Q: The target is an archaeal polymerase beta nucleotidyltransferase domain-containing protein, with this sequence: MLTKNEKKVLKLLLLKFDNEYSVNELARKCSLSPNGALKILRKFEEEGILISKKIANIKSYGLNFNNEKTKNILELSLINELEGKLKFRKADLEPLKEIAICCIVFGSYTDIKKEPNDMDILFIIDKSMFKEYRKKALEIFKSIPVKVHDIIQTKEDFKENICKKDKVIINALRYGVIFWGHNEIIEFIENEYKR

The starting nanobody, numbered sequentially rather than by an antibody scheme, is: QVQLVESGGGSVQAGGSLRLSCAASGNISDIRLYGWFRQGPGKEREGVASINSRDGRTYYTDSVKGRFTISQDNAKNTIYLQMNSLKPEDTAMYFCAGQLSSGSLRLYRELTDYWGRGTQVTVSS

The two are predicted to dock like this:
Amino acid sequence: MLTKNEKKVLKLLLLKFDNEYSVNELARKCSLSPNGALKILRKFEEEGILISKKIANIKSYGLNFNNEKTKNILELSLINELEGKLKFRKADLEPLKEIAICCIVFGSYTDIKKEPNDMDILFIIDKSMFKEYRKKALEIFKSIPVKVHDIIQTKEDFKENICKKDKVIINALRYGVIFWGHNEIIEFIENEYKR
Amino acid sequence: QVQLVESGGGSVQAGGSLRLSCAASGNISDIRLYGWFRQGPGKEREGVASINSRDGRTYYTDSVKGRFTISQDNAKNTIYLQMNSLKPEDTAMYFCAGQLSSGSLRLYRELTDYWGRGTQVTVSS
């Protein structure tokens, strides 16, 4: 069982790439006390999920992708309990699950307290499925009570945008709600670390 | 109902320049990506350049990088393609395109919602 703060720490480390954060920097970015952040980091290090190292006398933590448990814990960290409008939107989009490898809702629509006029959705879709996607998506989007702004990525597009740290893609990963494709998203990110 | 009307095509010598225009009209507020495709003789239509209508980010294929510049004038609802250092290989029918999806900035024919009629560009050696 992962706490909210544990999920924040794991997501920050998942998306840090070449950045190396001190415990104080990580705590600040996660809105945690340094002591609270250190407790979480040590727990996951003891479990083999994180590895620490020293860089210029600063202790820095990173994900241990050599441990089989790491990807399982990361998948749990990306799962959100859906409430209200997001639960209905996931149901509306369900027919696209057979077409799109991944689906991430992001932007202001993910704030359950807001009533925005639009919904930003990132899909990862093989190019061979673009025509079928377009046909189904146009029909489905008509029944959604807000304007849908879909962002379409092939696997190759997504890999390239992670590599260059594209702001839209990284923000969708960092702040978005994944409806499906959690494991595939983690694999894309792991592959960037292994470059 | 969206209309995309290209202009500015023509014939030039290799090394020359042309500027294409695409006037957009109708219900265009939902278009997130504008761009240019081209189709040479016996070839498939390929995307060459695109611009995000909201944030102005651009994309170019490798064959035109550094030579072509895409831009937009939101007051005129017009998209431009400045083509410099033209080569005979650039000879093609050029099509303005609009996508409702913003994507990766790469243009995909299968995701293009609106097409212009095209304008011919011919580059002689």

A: All structures and effects of sequence changes described here come from computational predictions, not measurements.

Q: What do S101H and Y108W do in the binder's CDR3 loop?

A: Predicted affinity is lower than for the starting design, which remains the running best. H101 still touches target D150 but loses serine's hydrogen bond to it. W108 keeps tyrosine's contacts with target K127, F130 and T154 but, lacking the hydroxyl, makes no hydrogen bond to D157. Either loss could matter.

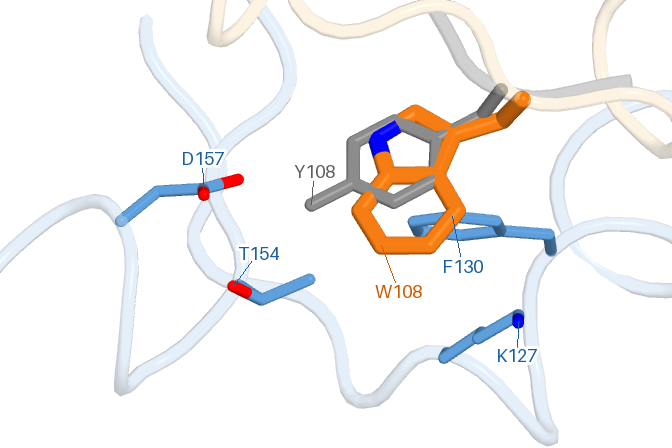
Y108W beside target K127, F130, T154 and D157, with the old side chain gray, the new one orange and target residues blue. In every panel, a dashed line is a polar contact in that particular model; the text follows the consensus of the predictions, so the two can differ.

Q: What about G103E with Y108K?

A: Predicted affinity decreases sharply, and no reliable binding arrangement emerges. Binder G103 only grazes the target strand at I151 to Q153, while Y108 lies against K127 and F130. Lysine would remove the ring and put a positive charge near target K127, a plausible but unconfirmed problem.

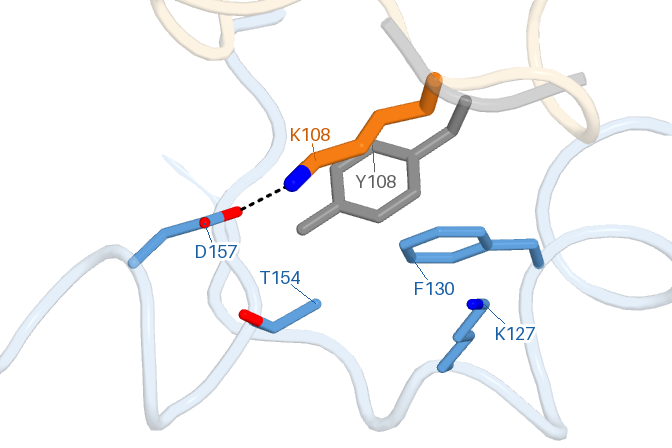
Y108K with target K127, F130, T154 and D157.

Q: And the aromatic pair S102W and G103F?

A: The variant scores below the starting design. W102 reaches target I151 and V168, and its backbone hydrogen bond moves from D150 to I152. F103 rests against target I152 and Q153. The added contact brings no predicted benefit, perhaps because bulky rings disturb the loop's fit along this strand.

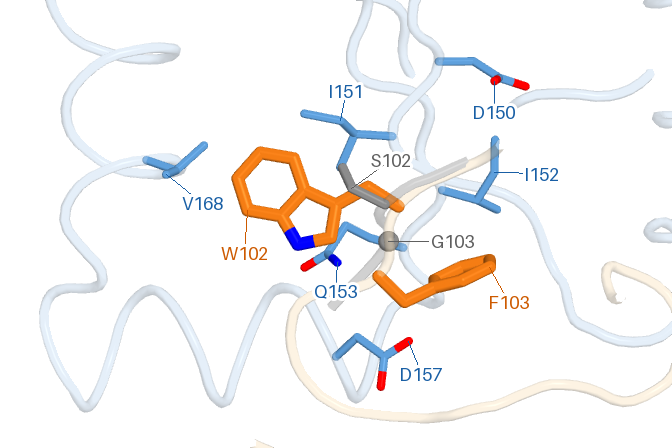
S102W and G103F among target D150, I151, I152, Q153, D157 and V168.

Q: How do E110D and T112V fare?

A: Predicted affinity increases, making this the running best. Binder E110 touches target F130, whereas the shorter D110 sits against K131, where a negative charge should be welcome. Position 112 has no consistent target contact as either threonine or valine, so any effect there is probably indirect. Neither change can be credited alone.

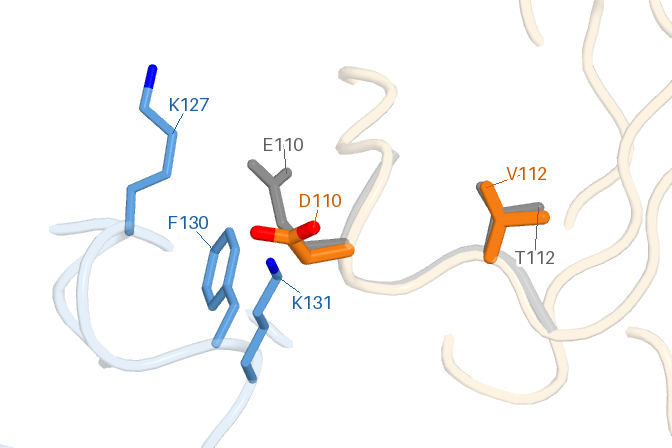
E110D and T112V, shown with target K127, F130 and K131.

Q: From there, what happens with L100I and D110R?

A: They are predicted to weaken binding greatly, leaving no dependable model of the complex. Binder L100 only brushes target R134. Arginine at 110 would replace a negative charge with a positive one beside target K131, so repulsion is a reasonable guess, though isoleucine could also alter the loop.

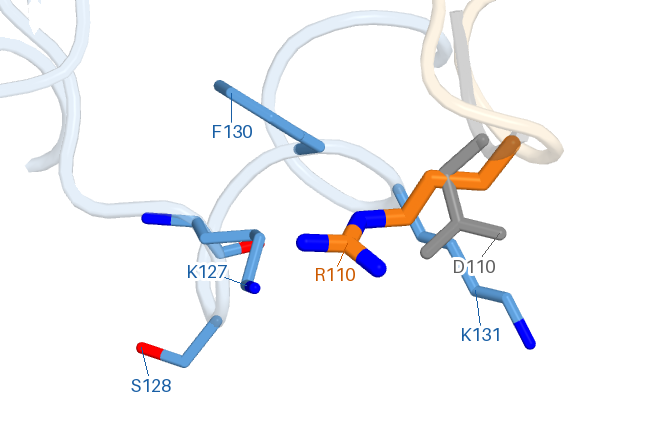
D110R laid onto the earlier design's pose, with target K127, S128, F130 and K131.

Q: What follows from S102E and R106H?

A: The pair is predicted to be tolerated, scoring about level with the running best, and is not kept. E102 preserves the backbone hydrogen bonds serine now makes to target D150 and I152, and adds contact with I151. H106 gives up arginine's salt bridges to target D157 and E160. Either those bridges matter little or the other change offsets their loss.

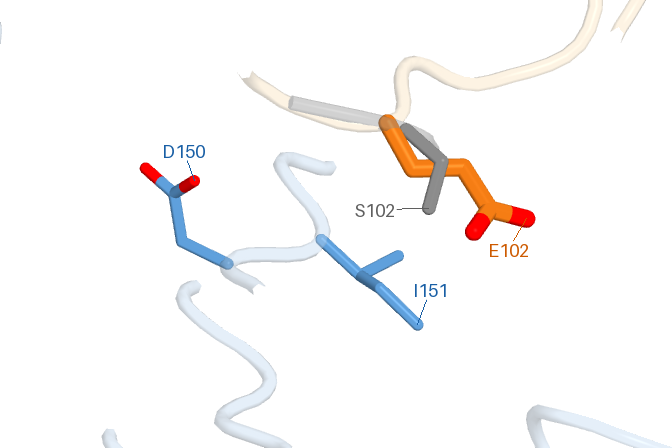
S102E next to target D150 and I151.

Q: How about S102F with Y108R?

A: Predicted affinity is far lower, and the binder cannot be placed with confidence. Binder S102 pairs with the target through its backbone, which a large ring might disturb. R108, like the earlier lysine, would bring positive charge toward target K127 in place of tyrosine's ring and hydroxyl.

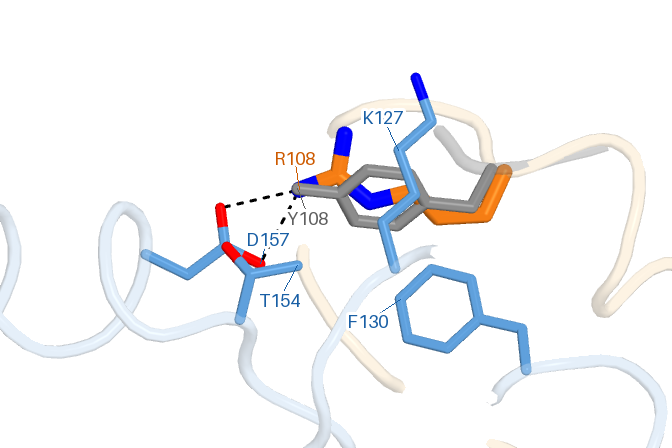
Y108R with target K127, F130, T154 and D157.

Q: What if S102E comes with G103V?

A: This is predicted to strengthen binding and becomes the running best, carrying E110D and T112V with it. E102 again keeps the backbone bonds and touches target I151, while V103 makes only faint contact with I151 and I152. Binder S104 leaves target D157 and hydrogen bonds to Q153 and N161. Valine may favor an extended backbone suited to strand pairing, but the earlier S102E variant also changed R106, so valine's share is uncertain.

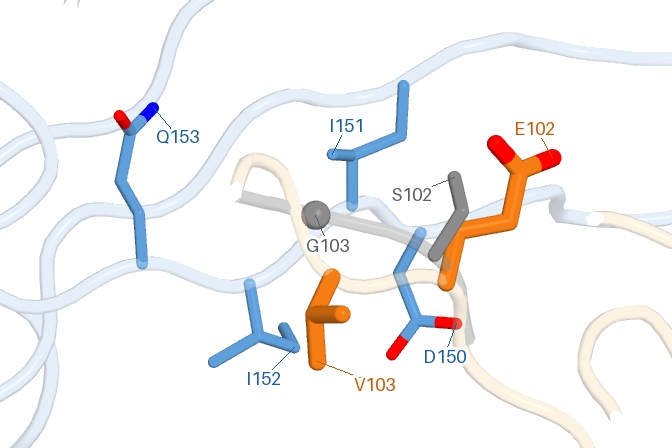
S102E and G103V along target D150, I151, I152 and Q153.

Q: What do S101D and D113E do to that design?

A: The variant scores far below it and yields no trustworthy binding arrangement. Binder S101 hydrogen bonds to target D150, so aspartate would probably set two negative charges together. The longer E113 keeps its charge but might fit the salt bridge with target R134 less well.

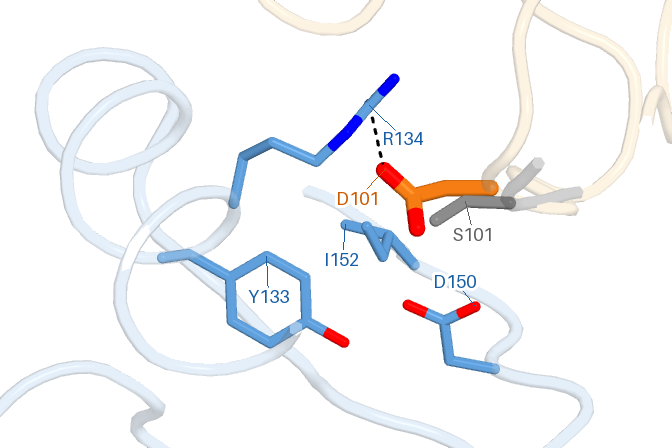
S101D near target Y133, R134, D150 and I152.

Q: And S101A and D113S at the same positions?

A: These are predicted to be severely damaging. A101 touches target D150 but has no hydroxyl to bond with it, and S113 hardly reaches R134, losing the salt bridge. Binder S104 also loses its backbone bond to target I152. The original polar contacts may help hold the loop in place.

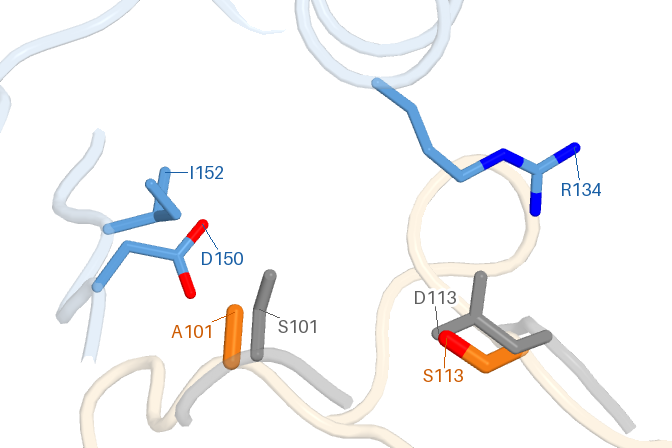
S101A and D113S with target R134, D150 and I152.

Q: What is the result of L105F with Y108F?

A: Predicted affinity decreases steeply. F105 contacts target K164 instead of leucine's partners, D157 and E160. F108 stays against target K127 and F130 but loses the hydrogen bonds tyrosine makes to T154 and D157 in the running best. The missing hydroxyl is one suspect, and the shift at binder position 105 is another.

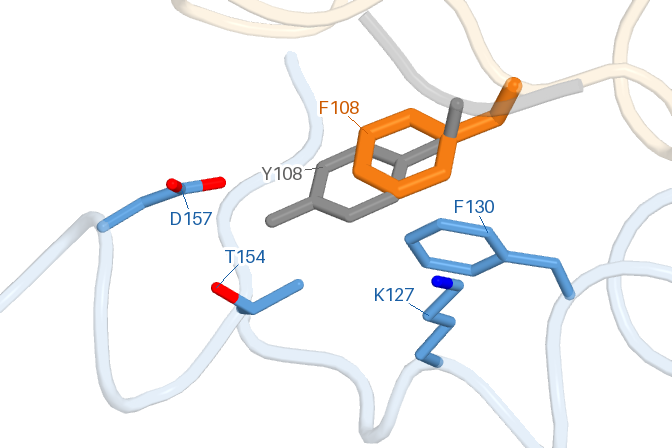
Y108F beside target K127, F130, T154 and D157.

Q: Suppose Y108F is paired with R54G in CDR2?

A: Predicted affinity is much lower than for the running best. Glycine removes the hydrogen bond binder R54 makes to target H149, and F108 again lacks tyrosine's hydrogen bonds. Binder R57 also loses its salt bridge to target D166, suggesting that the disturbance spreads beyond the changed residues.

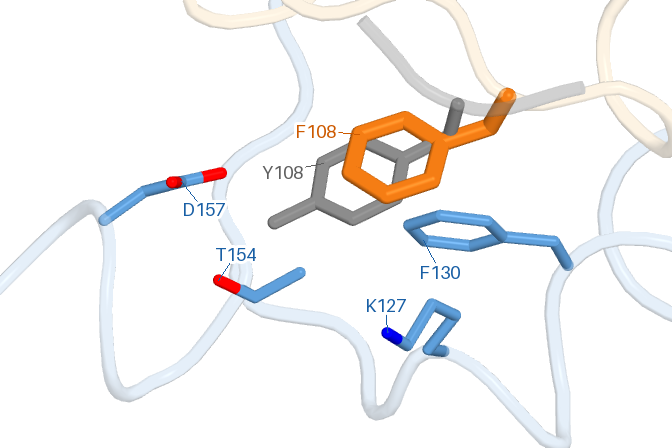
Y108F and the surrounding target residues K127, F130, T154 and D157.

Q: What about R54V and D110F?

A: The variant scores below the running best. V54 cannot replace arginine's hydrogen bond to target H149. Binder D110 touches both F130 and K131 on the target in the running best, while F110 meets only K131 and offers no complementary charge. Either change could explain the decline.

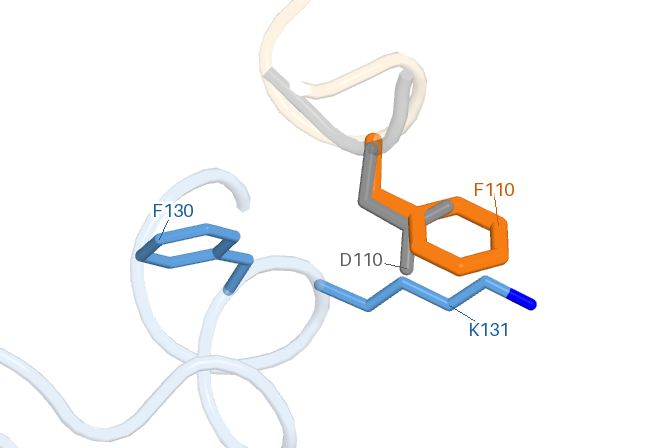
D110F with target F130 and K131.

Q: How do Y108L and D110I compare?

A: They are predicted to weaken binding substantially. The binder shifts, L108 makes no lasting target contact, and I110 lies against target K127, F130 and K131. Binder S104 loses its hydrogen bonds to target I152 and Q153. Hydrophobic side chains alone seem unable to stand in for the tyrosine and aspartate.

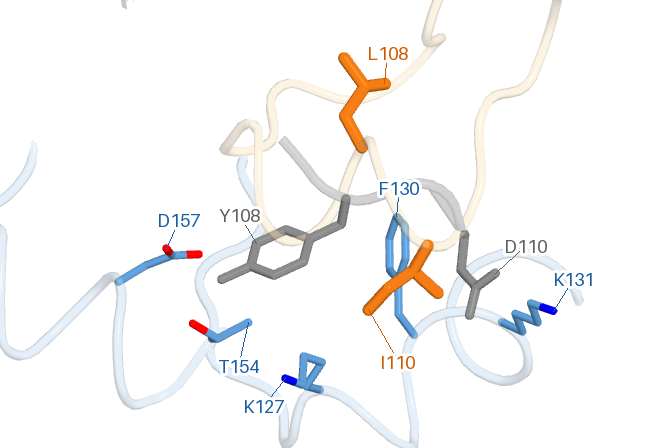
Y108L and D110I with target K127, F130, K131, T154 and D157.

Q: What happens when R32H in CDR1 accompanies Y108F?

A: Predicted affinity is far lower. H32 retains arginine's contact and hydrogen bond with target H149, while F108 loses the bonds to T154 and D157. Binder R57's salt bridge and S104's backbone bond also disappear. Y108F never appears alone, but large declines with different partners point toward the hydroxyl.

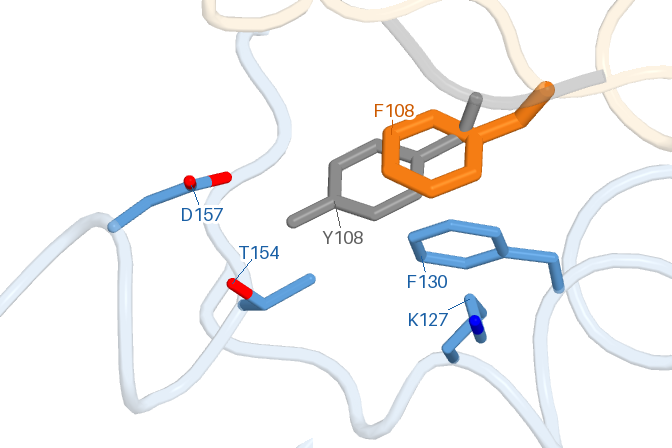
Y108F shown against target K127, F130, T154 and D157.

Q: And E102L with S104T?

A: Predicted affinity is essentially unchanged, so the running best stays. L102 keeps the backbone bonds to target D150 and I152 and the contact with I151, suggesting that glutamate's charge is unnecessary. T104 retains a hydroxyl and the hydrogen bonds to target Q153 and N161, though its backbone bond to I152 is lost.

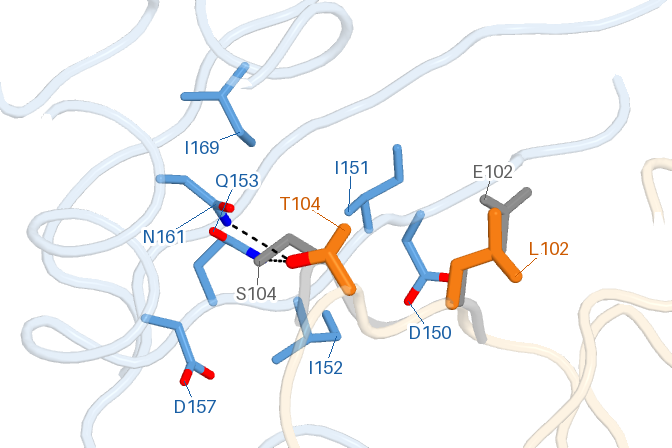
S104T and E102L with target D150, I151, I152, Q153, D157, N161 and I169.

Q: What does D30E in CDR1 do together with S104T?

A: The pair is predicted to be tolerated, with no clear gain, and is not kept. E30 preserves aspartate's salt bridge to target K147. T104 again bonds to target Q153 and N161 without the backbone bond to I152. Both changes conserve the side-chain chemistry, which may explain the similar outcome.

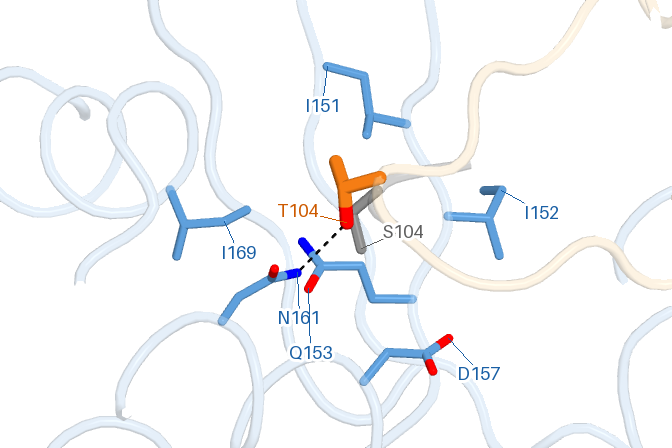
S104T among target I151, I152, Q153, D157, N161 and I169.

Q: Which design is best overall?

A: The one carrying S102E, G103V, E110D and T112V. Its predicted affinity is far higher than the starting design's, and its interface is modelled with confidence. Its sequence is: QVQLVESGGGSVQAGGSLRLSCAASGNISDIRLYGWFRQGPGKEREGVASINSRDGRTYYTDSVKGRFTISQDNAKNTIYLQMNSLKPEDTAMYFCAGQLSEVSLRLYRDLVDYWGRGTQVTVSS

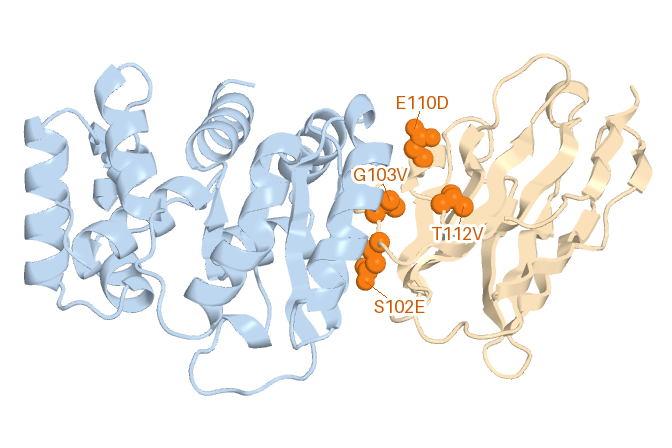
The whole final complex, with the target pale blue, the binder pale orange and side chains that differ from the start as orange spheres.

Q: What does this target want from a binder?

A: The predictions favor a CDR3 that pairs its backbone with the target strand at D150 to I152, flanked by well-placed polar groups. Tyrosine at binder position 108 has the strongest support: its ring meets target K127 and F130, its hydroxyl reaches T154 and D157, and every variant replacing it scores lower.

They also favor binder S101 against target D150, D113 against R134, and D110 beside K131, with L111 covering F130 and I152. Binder position 102 accepts glutamate or leucine next to V103, and 104 accepts serine or threonine for bonding to target Q153 and N161. Outside CDR3, they favor an acidic residue at binder position 30 for target K147 and keeping R54 for H149. Binder R32 and R57 also contact target H149 and D166, though their importance is unresolved.

The predictions argue against losing the hydroxyl at binder position 101 or 108, placing positive charge at 108 or 110, and putting bulky aromatics at 102 and 103. Because every variant combines changes, each of these preferences remains an inference.